Editing a nanobody against a Pantoea Icd-like protein

The target is a host cell division inhibitor Icd-like protein from Pantoea, or possibly one domain of it.

Target sequence: MKIQYIATSTEGTLHIKSCVLRAFIHERVVRAALMAAPDARVTHTGTFVIHTRISGDPAQILAATRAARREEEE

Starting nanobody: QVKLEESGGGLVQAGGSLRLSCAASGRIDSDDLMGWFRQTPGKERELVAAIELSSGTPHYADSVKGRFTISRDNAKSTVYLQMNSLKPEDTAVYYCAAADFDDYESYWGPGTQVTVSS

In silico complex, binder last:
Amino acid sequence: MKIQYIATSTEGTLHIKSCVLRAFIHERVVRAALMAAPDARVTHTGTFVIHTRISGDPAQILAATRAARREEEE
Amino acid sequence: QVKLEESGGGLVQAGGSLRLSCAASGRIDSDDLMGWFRQTPGKERELVAAIELSSGTPHYADSVKGRFTISRDNAKSTVYLQMNSLKPEDTAVYYCAAADFDDYESYWGPGTQVTVSS
């Protein structure tokens, strides 16, 4: 799983990428991230590599990134 | 960049066997995932089998377990799908695919037709 945070002054984006074989873990990590960023926008793409993009307020997306990384470690 | 080329597709009678090959060129890491998807007209691609290149651990869709075997070359640049006990419902275009764990991108071959006649 790859977790990457990219931000500008006005927008943060969290990228979460997993292989399709880890779809259950991917969903769990995305759920944890969204709990920390309640106003975020979410898109899902891909079939062999699943790519979730979570974007919004930089402070919320940074909190979501930390939540995602904590959940990945479990 | 990874380039994938399938071979070994064709027409076979039900109960027969076929072996697909996928040659990868370009950068392939030992921690990458390679596998096979198949697609029938009007449906989305479905996973058939995948292999972890580092461990050689295979993964199969329930519909092919016990009939298909995925394997890798010792050179780790070629992946094979041995398809035994073929059924008409196995008829599809088979795509080789790779997932690069450095950039988490997916790469796809052009596909090879497998047709199983009754």

The site on the target combines strand residues K2, K17, S18, C19 and V49 with loop residues including M1, L21, R22 and F48. Numbering is sequential along each chain and follows no antibody scheme. All structures and outcomes here are computed predictions, untested by experiment.

In the starting design, binder residues L33, F37, A97, A99 and W108 surround target F48. The binder's CDR2 loop reaches target L21 and R22, while its CDR3 loop meets the strands. Each mutant is made from, and compared with, the baseline, meaning the best design so far.

The first mutant combines F101N and Y104E in CDR3, and its predicted affinity is lower. In the baseline, binder F101 rests on target C19, while binder Y104 lies against target M1, K2, K17, S18 and V49 and hydrogen bonds to the M1 backbone. The mutant cannot be placed reliably on the target. Trading both rings for smaller polar groups probably removes useful packing.

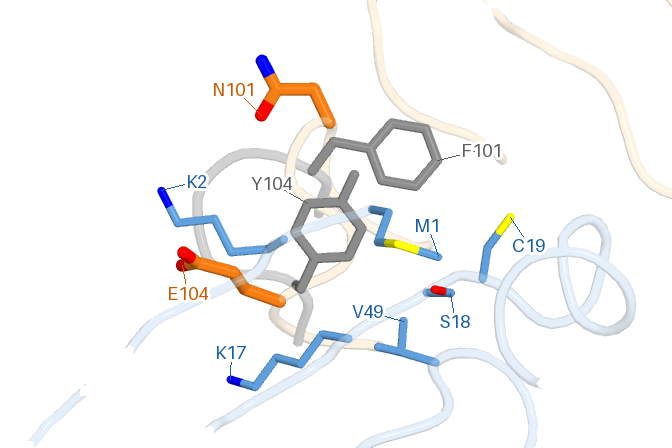
F101N and Y104E near target M1, K17 and C19, with old side chains gray, new ones orange and target residues blue. Only one of the repeated predictions is pictured each time, with dashes for its possible hydrogen bonds; the description keeps to bonds found in a majority of the models.

With D103W and E105W, predicted binding is much weaker. Binder D103 only grazes target K2 and K17, but binder E105 forms a salt bridge with that K17. The new contacts are uncertain; losing the charge pair and adding two bulky rings could both matter.

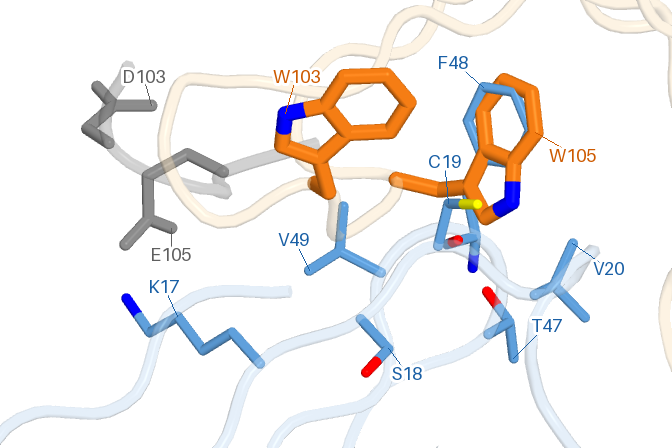
D103W and E105W overlaid on the baseline pose, near target K17, C19 and F48.

The pair A97Y and S106V is predicted to be severely damaging. Binder A97 sits against target F48, and binder S106 against target V49. No dependable pose emerges, perhaps because these small residues occupy spaces that cannot take the replacements.

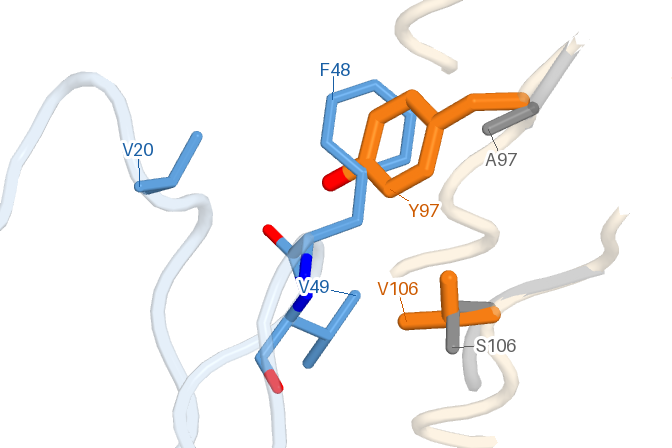
A97Y and S106V overlaid on the baseline pose, beside target V20, F48 and V49.

S106L alone greatly reduces predicted binding. Leucine might seem a natural partner for the serine's neighbor, target V49, yet the modelled complex becomes unreliable. A hydrophobic neighbor does not guarantee that a hydrophobic side chain will fit.

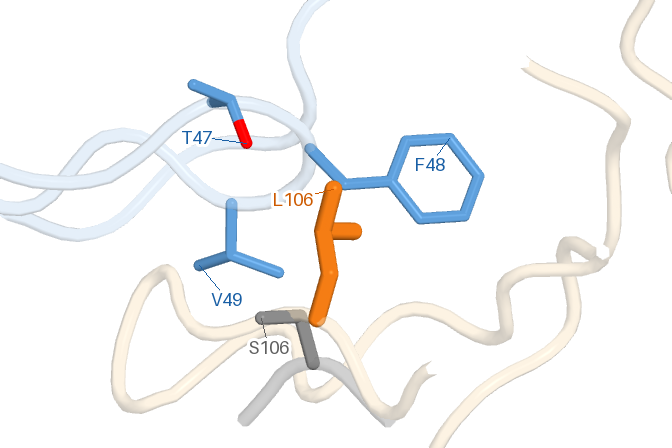
S106L overlaid on the baseline pose, beside target T47, F48 and V49.

Combining H59A in CDR2 with D102E in CDR3 lowers predicted affinity. Alanine still touches target L21, as histidine does, and either acid at binder position 102 just brushes target K2. Alanine may cover the leucine less fully, but the contacts do not explain the loss.

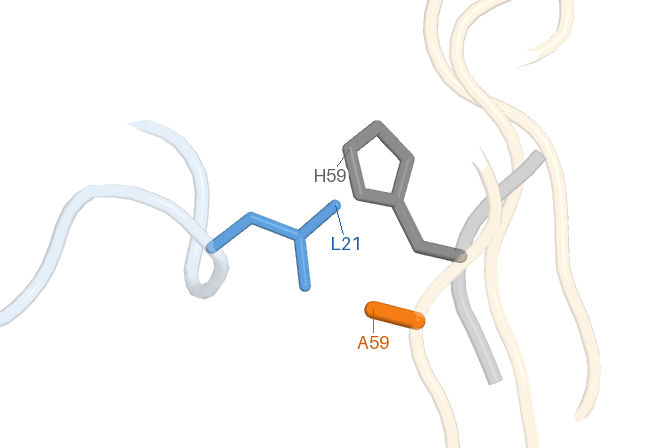
H59A beside target L21.

F101Y leaves predicted binding essentially unchanged. Both rings lie against target C19, and the added hydroxyl finds no evident partner. The baseline keeps its phenylalanine.

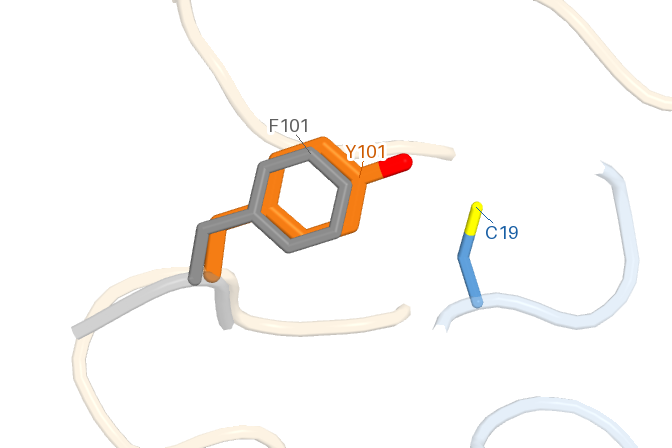
F101Y beside target C19.

A mutant carrying G35L and D103E is far inferior by the score. Binder G35, in CDR1, makes only glancing contact with target F48, as binder D103 does with the target lysines. The mutant's placement is uncertain. Leucine is the more drastic change, though this pair cannot separate the two effects.

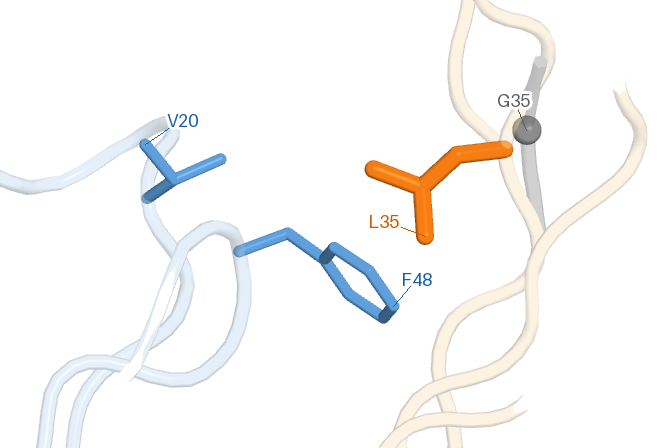
G35L near target V20 and F48.

A97H with S106M gives much lower predicted affinity. The small binder residues facing target F48 and V49 again grow, and again no trustworthy pose results. Crowding at either position is a plausible cause.

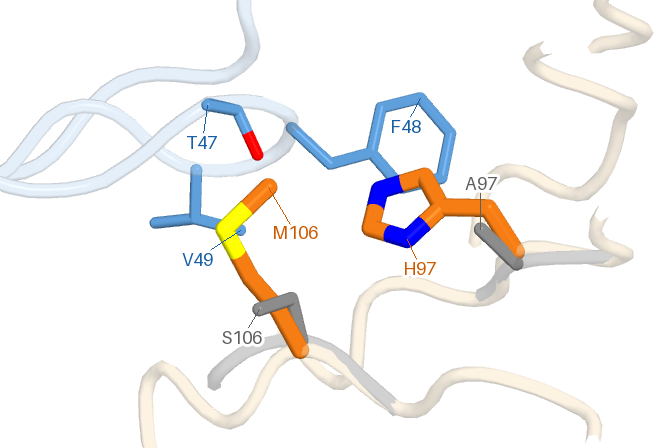
A97H and S106M overlaid on the baseline pose, near target T47, F48 and V49.

Predicted binding is far weaker with F101P and Y104I. The binder loses the rings that cover target C19 and the patch around target M1 and K17, and it finds no clear pose. Isoleucine is hydrophobic but lacks a flat face, and proline may distort CDR3.

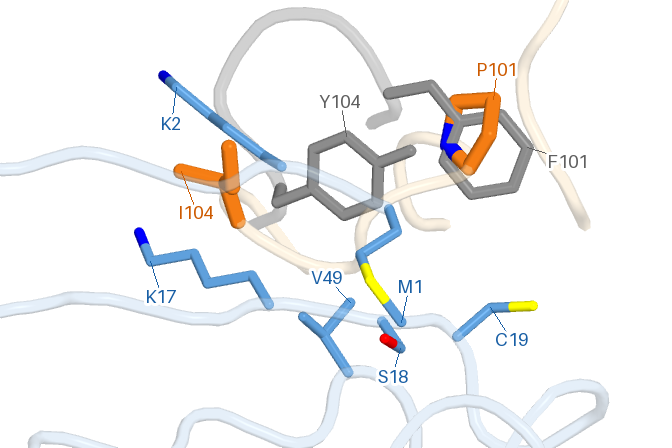
F101P and Y104I overlaid on the baseline pose, near target M1, K2, K17 and C19.

G35L on its own sharply reduces predicted binding. The complex is again poorly defined, so this edit needs no help from D103E to do harm. Glycine's faint contact with target F48 may be deceptive: having no side chain probably leaves room for the ring.

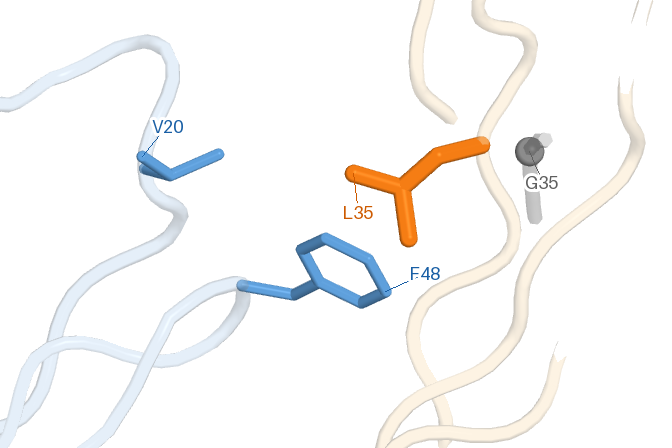
G35L beside target V20 and F48.

D103W paired with E105L is predicted to be damaging. Leucine cannot keep the salt bridge to target K17, and the new contacts are unresolved. The penalty is milder than for D103W with E105W, suggesting that the shape of binder residue 105 matters too.

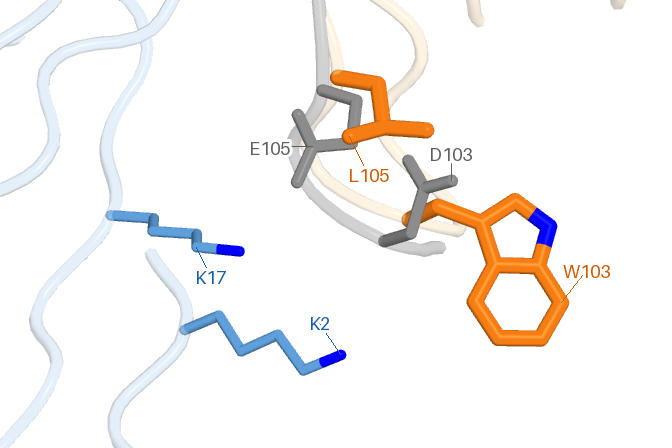
D103W and E105L near target K2 and K17.

For S106V alone, predicted affinity is lower. Serine's contact with target V49 gives way to an uncertain pose, possibly because valine is branched and lacks the hydroxyl. The drop is smaller than when A97Y accompanies it, implying that the tyrosine adds harm of its own.

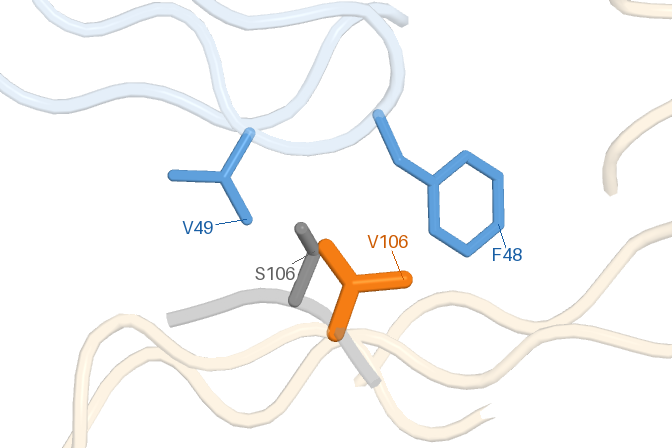
S106V beside target F48 and V49.

L33D, in CDR1, improves predicted binding. Aspartate keeps leucine's contacts with target C19, L21 and F48 and adds a salt bridge to target R22, which already pairs with binder E52. Elsewhere, binder A50 gains contact with target F48, while binder Y104 loses target S18 and V49. The new charge pair is the likely benefit, and L33D enters the baseline.

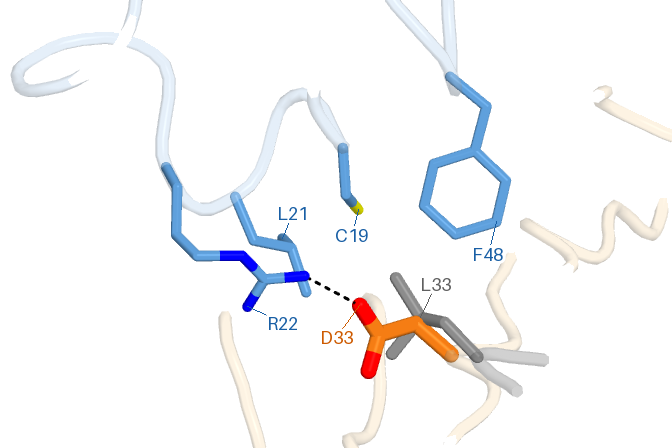
L33D among target C19, L21, R22 and F48.

On this baseline, S106L makes predicted binding much weaker. The serine now only skims target F48 and V49, yet leucine still leaves the binder without a reliable pose. Light contact evidently does not mean a position accepts anything.

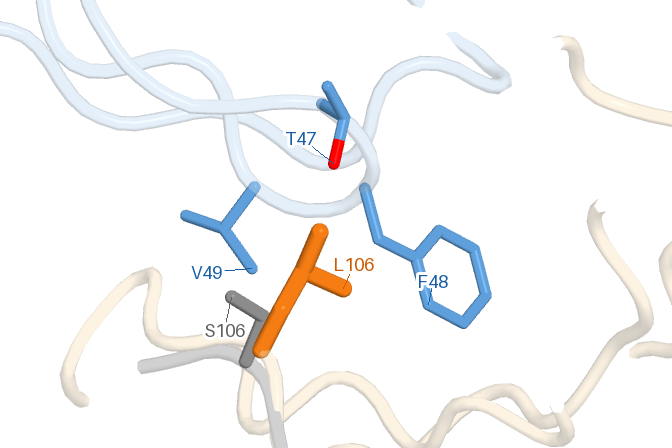
S106L overlaid on the baseline pose, near target T47, F48 and V49.

With Y104W, predicted affinity is much higher. Tryptophan gives up tyrosine's hydrogen bond to the target M1 backbone but still lies against target M1, K2 and K17. It also restores contact with target S18 and makes a backbone hydrogen bond to target K17. The broader ring probably covers the nonpolar parts of these side chains better and settles CDR3 against the strand. Y104W is carried forward.

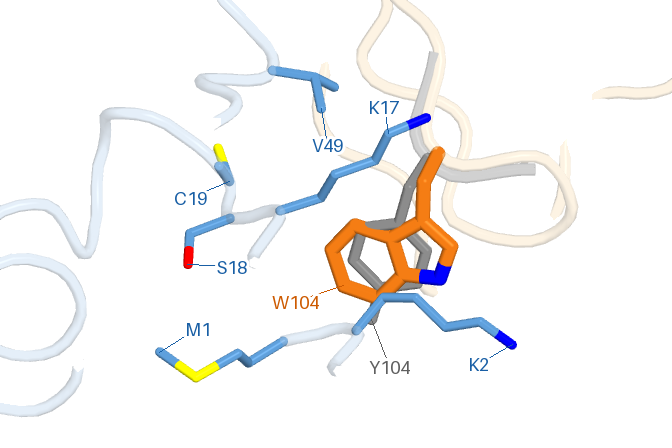
Y104W among target M1, K2, K17 and S18.

Together, D102H and S106E are predicted to be advantageous. Binder residue 102 has no lasting target contact before or after. Serine 106 in this baseline hydrogen bonds to the backbone of target V49, whereas glutamate bonds to the backbones of target T47, F48 and V49 and rests against target G46, T47 and V49. In exchange, binder D33 loses target L21 and its bridge to target R22, and binder W108 loses target F48. The contacts point to glutamate, whose carboxylate suits backbone NH groups, but neither edit is tested alone. Both join the baseline.

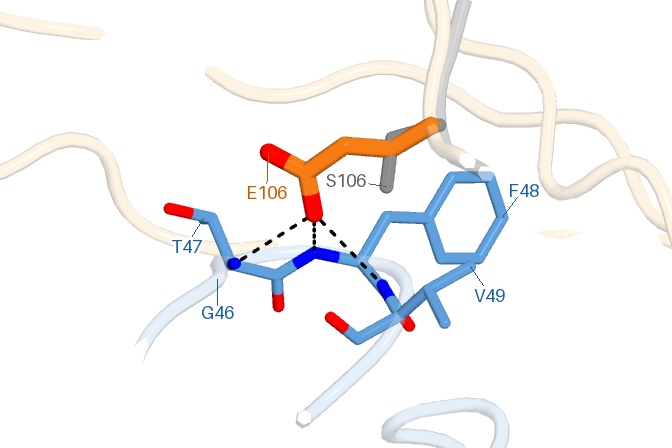
S106E beside target G46, T47, F48 and V49.

G35V with E106D greatly reduces predicted binding. Valine presses on target F48, and binder A50 loses its contact with that ring. Aspartate touches target F48 and V49, but of the backbone hydrogen bonds it keeps only the one to V49. Crowding at binder position 35, shorter reach at 106, or both could be responsible, and neither edit is kept.

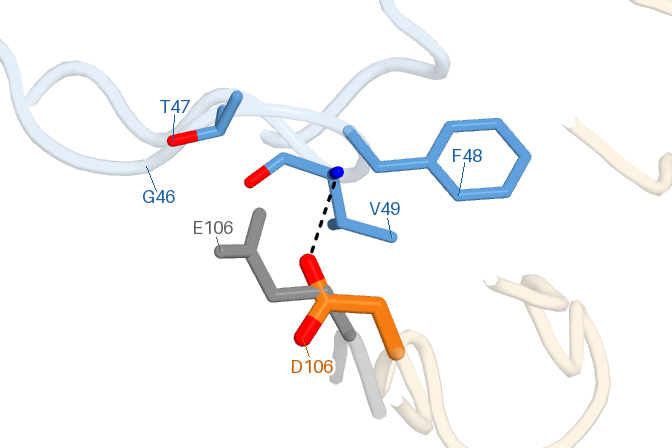
E106D beside target G46, T47, F48 and V49.

The best design overall carries L33D, D102H, Y104W and S106E. Its predicted binding is far stronger than that of the start, and its interface is modelled with confidence.

Final sequence: QVKLEESGGGLVQAGGSLRLSCAASGRIDSDDDMGWFRQTPGKERELVAAIELSSGTPHYADSVKGRFTISRDNAKSTVYLQMNSLKPEDTAVYYCAAADFHDWEEYWGPGTQVTVSS

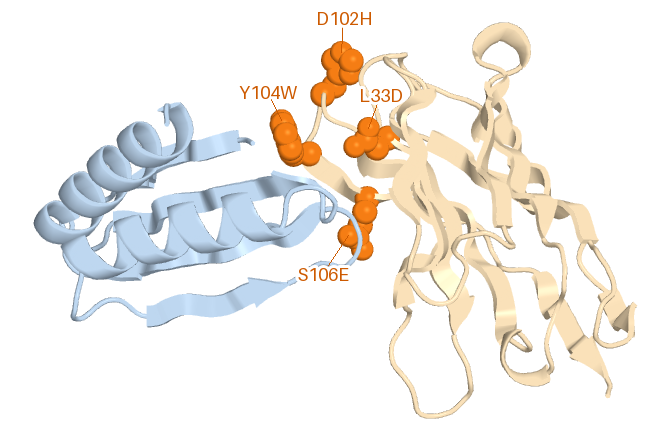
The final complex, with the target pale blue, the binder pale orange and the side chains from L33D, D102H, Y104W and S106E as orange spheres.

The predictions favor a binder that surrounds target F48 while leaving it room. Binder D33, F37, A50, A97 and A99 supply the packing, and positions 35 and 97 are best kept small. Along the target strands, the favored side chains are aromatic: tryptophan at binder position 104 for target M1, K2, K17 and S18, and phenylalanine or tyrosine at 101 for target C19. Binder H59 is worth retaining against target L21, though it is changed only in a pair.

The predictions also favor well-placed acids. Binder E52 and E105 pair with target R22 and K17, respectively, and aspartate is preferred to leucine at binder position 33, although its salt bridge does not persist. At binder position 106, glutamate appears to have the reach and polarity to grip the target backbone from T47 to V49. The changes to avoid are leucine or valine at 106, bulk at 35 or 97 and, on the evidence of paired edits only, removing the rings at 101 and 104 or the charge at 105.